Q: The target is a NUDIX hydrolase from Bacillota: MEHKTPKHIVAVAGYLTNEKDEVLLTKVHWRADTWELPGGQVEEGEALDQAVCREIKEETGLTVKPIGITGVYYNTSMHILAVVFKVAYVSGEIKIQSE

The starting binder is a nanobody, numbered sequentially along its chain: QVQLVESGGGLVQAGGSLRLSCAASGRTISDYNMGWFRQAQGKEREFVATISWSGRSTYYTNSVKGRFTISRDDATNTVYLQMNSLKPEDTAIYYCAAFPDVEVILVGSEKEYDYWGQGTQVTVSS

In silico complex, binder last:
Amino acid sequence: MEHKTPKHIVAVAGYLTNEKDEVLLTKVHWRADTWELPGGQVEEGEALDQAVCREIKEETGLTVKPIGITGVYYNTSMHILAVVFKVAYVSGEIKIQSE
Amino acid sequence: QVQLVESGGGLVQAGGSLRLSCAASGRTISDYNMGWFRQAQGKEREFVATISWSGRSTYYTNSVKGRFTISRDDATNTVYLQMNSLKPEDTAIYYCAAFPDVEVILVGSEKEYDYWGQGTQVTVSS
């Protein structure tokens, strides 16, 4: 019997709060009006903790550092392993739609 | 501009239920995310719940999850907060608030909200 290595998409998300426990969310599905933790797919060769910081920077403009993993989830239909990090604010301002 | 008026507050015994209404006027709320905040005597105003403009996303502060439900009816230009299993700690002035659609939000932050009602008192007796 031929063995085939199972394949999975790896995704990360960041749980960022401020001193008042306010939670940072972004639109992941702009057509669906859905608020989710900032995040995205891990790129080839990218460490998971670096991926979450990159995605948060790209989506919100904030620089954060990873503190630890708060949850690991698997979507069996989509074959997605999702890793949620607690992150801490380092610098930057939330991008408000300034025009 | 959007004007918001809360109603449905009152005195209720612990374990009881109450439904708050927020009637909007001036504009339809169909393009607005809506939320509820509350302020107990001597405390800062705190976030309770929010609902996105389409109604597809909701978020609740931890202390009310499973007990409170935010909903919207765009046809009547009204937002609701159904409050079940009420506790004395839920005693506060409840405010309805609104903000337009944005791509990044800090959920629970008063600074996100552009329009506010004047509040309705909820008192939960033990």

How does it sit?

A: Structures and outcomes here come from prediction, with no affinity measured. The binder's CDR3 pairs backbone to backbone with target V23, L25 and K27, while binder V104 rests against target L24, T26, T60 and I94. CDR2 hydrogen-bonds to target D33, and binder N33, T50, S57, F99 and I105 gather around target W35.

Q: What do N33→D and R56→E do?

A: They bring a large predicted loss, with no reliable pose. Binder N33 lay against target W35, and R56 hydrogen-bonded to target A32's backbone. Both replacements add negative charge, which target D33 may repel.

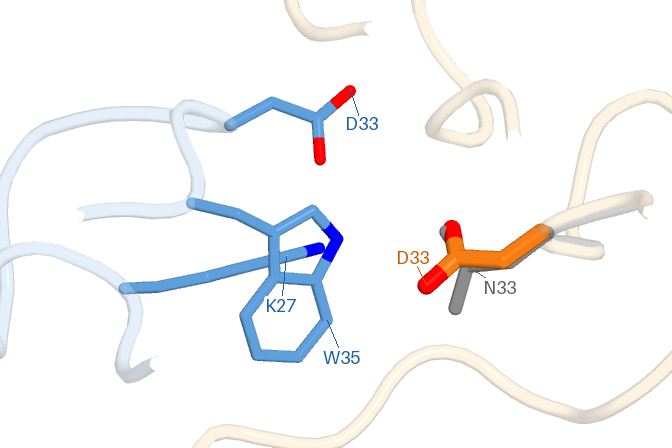
N33→D near target K27, D33 and W35, with the old side chain gray, the new orange and target residues blue. These views use one predicted model apiece and draw its polar contacts as dashes; some don't hold up in repeat predictions, and the text doesn't count them.

Q: And S54→H, V104→N and V107→W?

A: The variant is expected to be a much weaker binder. Its placement is uncertain, but S54's hydrogen bonding to target D33, V104's largely hydrophobic seat and V107's fit against target L25 could each suffer.

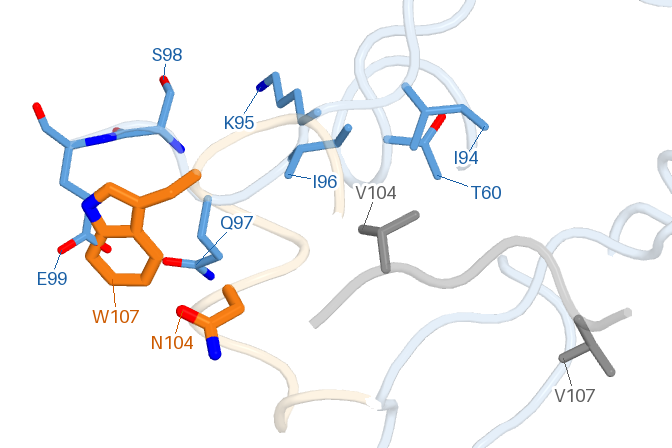
V104→N and V107→W, overlaid on the earlier pose, near target T60, I94 and Q97.

Q: What about N33→S with T50→R?

A: Predicted affinity is far lower, and no dependable pose emerges. Both original residues touched target W35. Serine may offer that ring less surface, or arginine may crowd it.

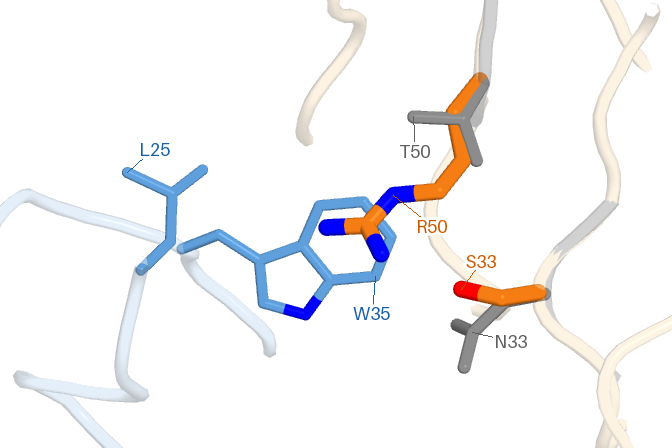
T50→R and N33→S, overlaid on the earlier pose, near target L25 and W35.

Q: How do V104→K, I105→Y and S109→K fare?

A: They are predicted to be very harmful, leaving the binding mode unresolved. Lysine brings charge to V104's nonpolar contacts, and tyrosine adds bulk where I105 met target L25 and W35. S109 only grazed target E22. The effects cannot be separated.

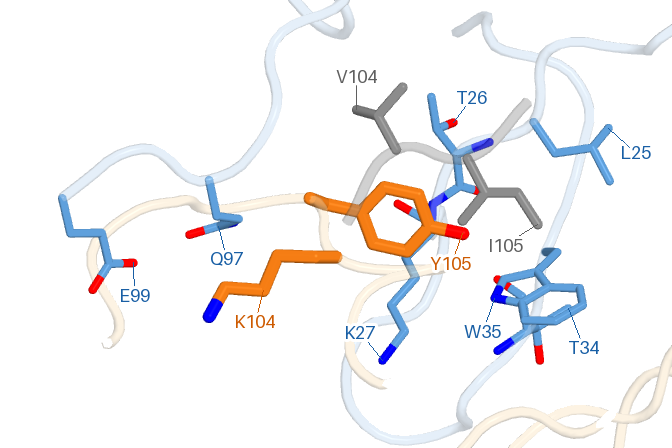
V104→K and I105→Y, overlaid on the earlier pose, near target L25, T26 and W35.

Q: And S109→L alone?

A: It gives a large predicted loss, without a trustworthy pose. Serine's faint contact with target E22 does not explain so big an effect.

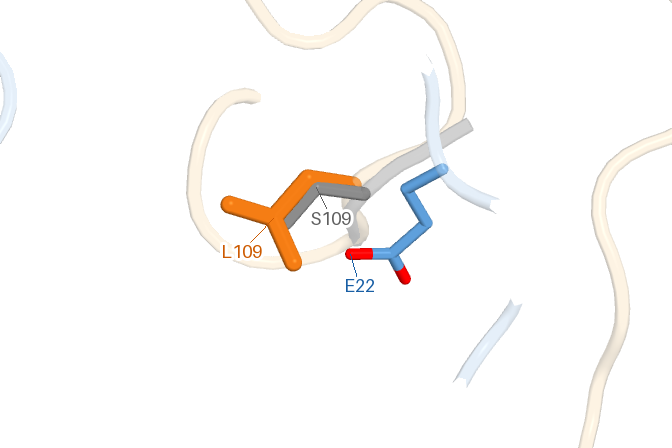
S109→L, overlaid on the earlier pose, near target E22.

Q: What happens with P100→G and K111→S?

A: Predicted affinity is lower, and the pose is uncertain. Neither original residue consistently touched the target. Trading rigid proline for flexible glycine might loosen CDR3. The starting design remains the running best.

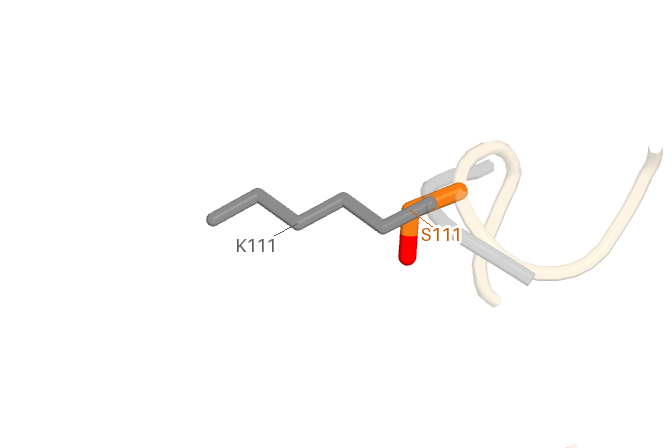
K111→S, with no target residue close enough to draw.

Q: What does E103→R do?

A: It is predicted to be helpful and becomes the running best. The backbone pairing with target K27 survives, and arginine adds contact with target Q97. Its long side chain may simply cover more surface.

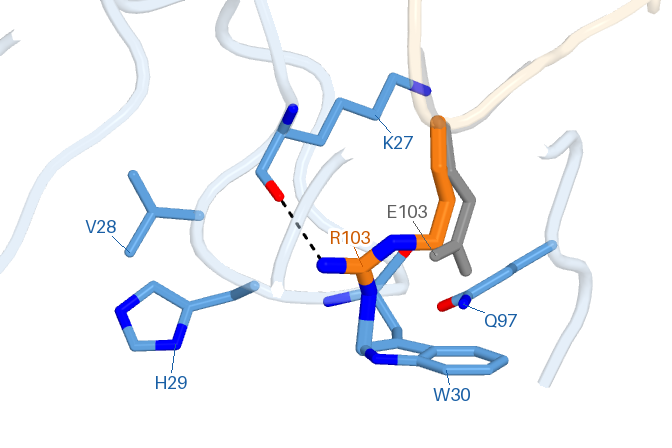
E103→R near target K27, H29, W30 and Q97.

Q: With R103 in place, what about L106→F?

A: Predicted affinity is about the same, so it is not kept. Leucine touched target E22, V23 and L24; phenylalanine gives up V23 but reaches N18 and I94. Meanwhile binder F99 loses target W35, and I105 loses side-chain contact with target L25, perhaps cancelling any benefit.

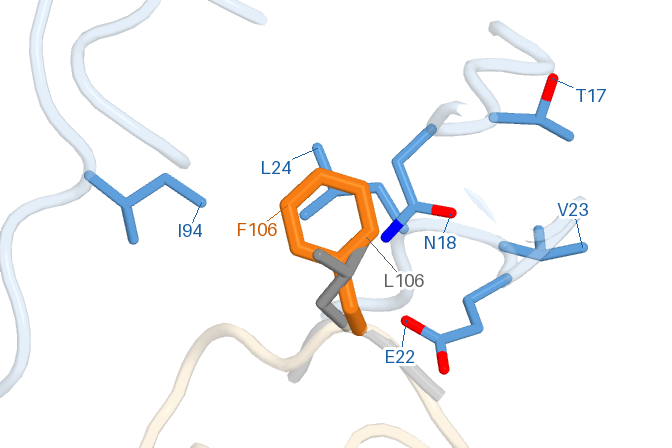
L106→F near target N18, E22, L24 and I94.

Q: And S57→Y, L106→N and S109→N?

A: A much weaker binder is expected, with no convincing pose. Tyrosine may not fit where S57 hydrogen-bonded to the backbone of target D33 and W35, and asparagine offers target L24 less nonpolar surface than leucine did. S109, which brushed target E22, may also matter.

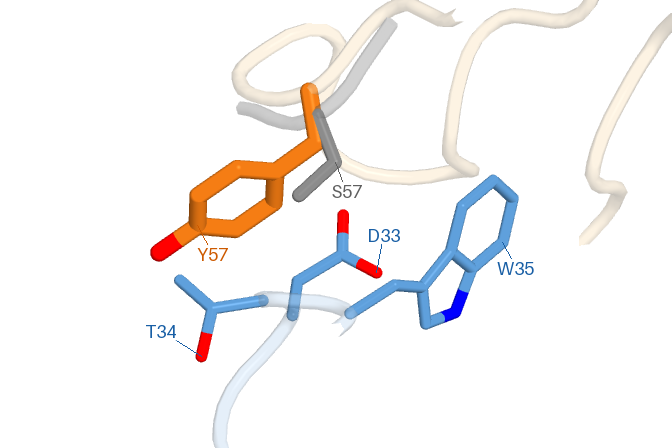
S57→Y, overlaid on the earlier pose, near target D33, T34 and W35.

Q: How about V102→G, V104→S and I105→V?

A: The predicted loss is large, and the placement is unreliable. Each side chain shrinks, plausibly weakening V102's contact with target I96, V104's with T26, T60 and I94, and I105's with L25 and W35.

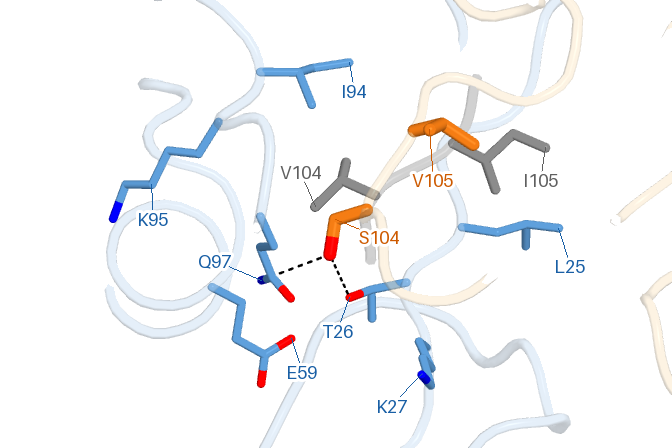
V104→S and I105→V near target L25, T26 and I94.

Q: What comes of S57→A with L106→Y?

A: Predicted affinity falls far below the running best, with no settled pose. Alanine lacks the hydroxyl that S57 offered the target backbone, and tyrosine is bulkier than the leucine beside target L24. This round cannot assign blame to either.

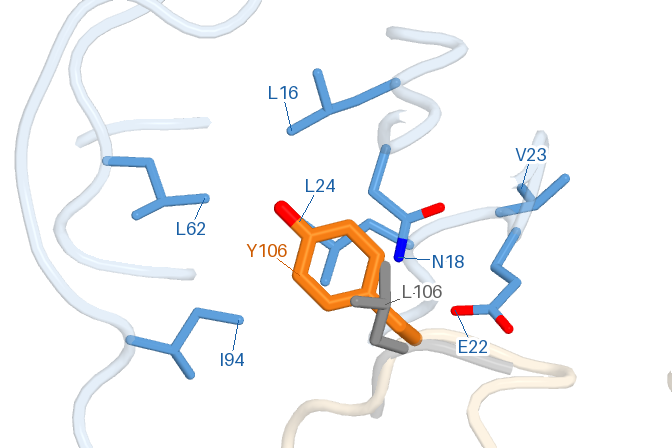
L106→Y near target N18, E22, L24 and I94.

Q: And V104→R alone?

A: It is predicted to be very harmful, and the model finds no credible pose. Valine nestled against target T26, T60 and I94, a site probably too tight and nonpolar for arginine. That fits the predicted losses in the rounds with asparagine, lysine and serine here, though those included other replacements.

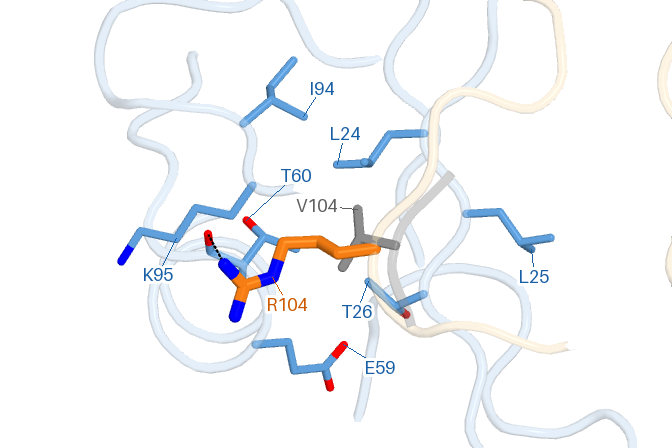
V104→R near target L24, T26, T60 and I94.

Q: What about L106→Y with E112→L?

A: The pair gives a predicted gain and joins R103 in the running best. Tyrosine keeps target E22 and L24 and trades V23 for N18 and I94, a mixed surface that may suit a ring with a polar tip. Binder V107 picks up side-chain contact with target V23, while I105 loses its own with L25. Position 112 has no lasting target contact before or after. Since phenylalanine made similar contacts without a predicted gain, and tyrosine accompanied a predicted loss with S57→A, the ring alone cannot take credit.

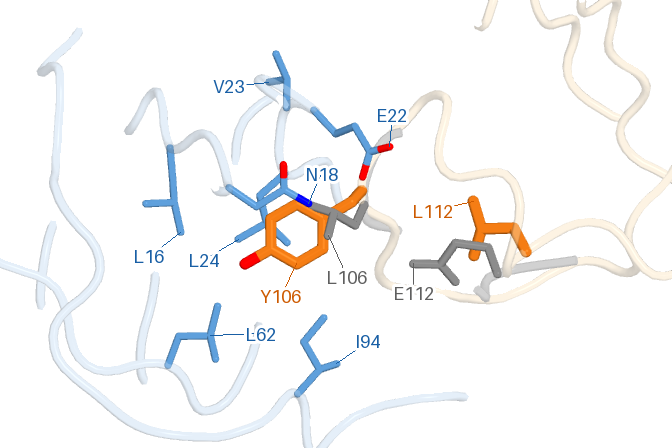
L106→Y, made with E112→L, near target N18, E22, L24 and I94.

Q: How do W53→S, V102→A and Y106→F fare?

A: This is expected to be a weaker binder. W53 leaned on and hydrogen-bonded to target D33, which serine hardly reaches, and binder S57 loses its bond to target W35's backbone. Position 102 stays marginal, and phenylalanine keeps tyrosine's neighbours. The looser hold around D33 is a plausible cause, though not isolated.

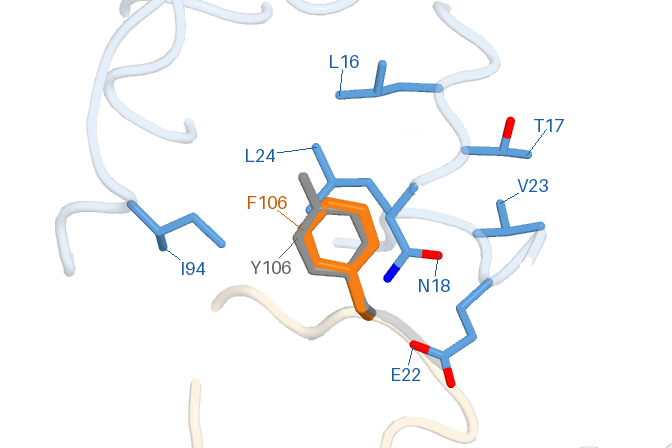
Y106→F near target N18, E22, L24 and I94.

Q: And Y59→F with Y106→W?

A: They are predicted to be harmful. Binder position 59 keeps target L25 and adds W35, and tryptophan extends the contacts at 106 to target L16, T17 and V23. However, binder W53's backbone loses its hydrogen bond to target D33. Touching more residues need not mean fitting better.

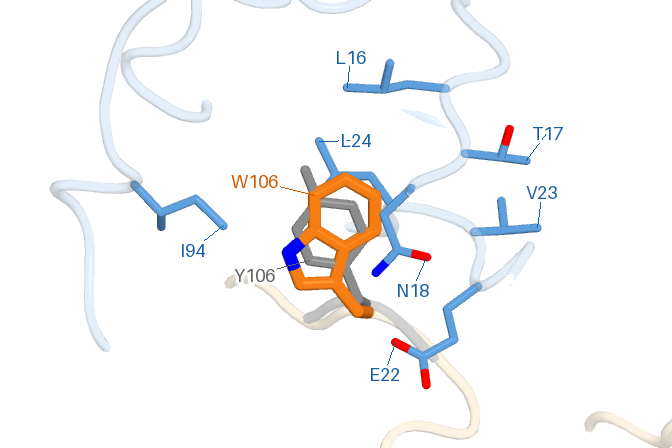
Y106→W near target L16, T17, V23, L24 and I94.

Q: What do S57→A, V102→L and V107→L do?

A: Predicted affinity is higher, and all three enter the running best. Alanine gives up serine's hydrogen bonds and rests against target T34. Position 102, formerly marginal, now contacts target Q97 and makes a backbone hydrogen bond to W35. L107 keeps the backbone pairing with target V23 and contact with L25, but loses side-chain contact with V23. W53's backbone bond to target D33 goes here too, so it seems dispensable. The leucines may compensate for these losses, but no replacement is isolated.

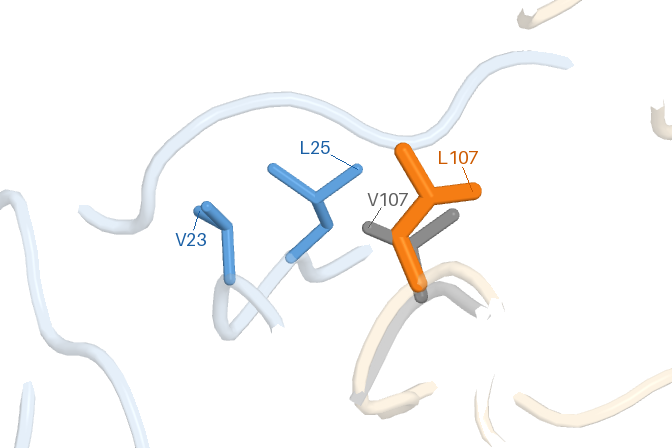
V107→L near target V23 and L25.

Q: Which design is best overall?

A: The one carrying S57→A, V102→L, E103→R, L106→Y, V107→L and E112→L. It is expected to be a much stronger binder than the start, and its interface is modelled with confidence.

Its sequence is: QVQLVESGGGLVQAGGSLRLSCAASGRTISDYNMGWFRQAQGKEREFVATISWSGRATYYTNSVKGRFTISRDDATNTVYLQMNSLKPEDTAIYYCAAFPDLRVIYLGSEKLYDYWGQGTQVTVSS

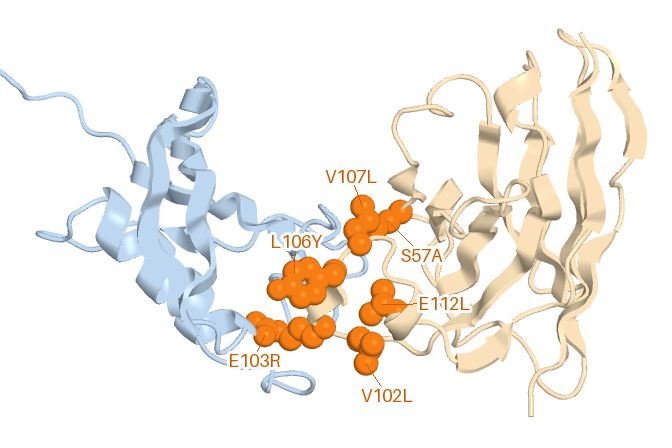
The whole final complex, target pale blue and binder pale orange, with side chains that differ from the start as orange spheres.

Q: What does this target want from a binder?

A: The predictions favor a CDR3 whose positions 103, 105 and 107 pair with the backbone of target K27, L25 and V23. They favor arginine at 103, compact nonpolar valine at 104 against target L24, T60 and I94, and isoleucine at 105 beside target W35. Tyrosine at 106, leucine at 102, 107 and 112, and alanine at 57 are supported only in combination.

The best model also keeps binder S52, W53 and S54 hydrogen-bonded to target D33, binder N33, Y59 and F99 around target W35, and binder D101 in a salt bridge with target K27.

The predictions argue most directly against arginine at 104 and leucine at 109. Combined replacements also suggest avoiding other polar residues at 104, added negative charge near target D33, shrinking W53, and bulky residues at 50 or 57.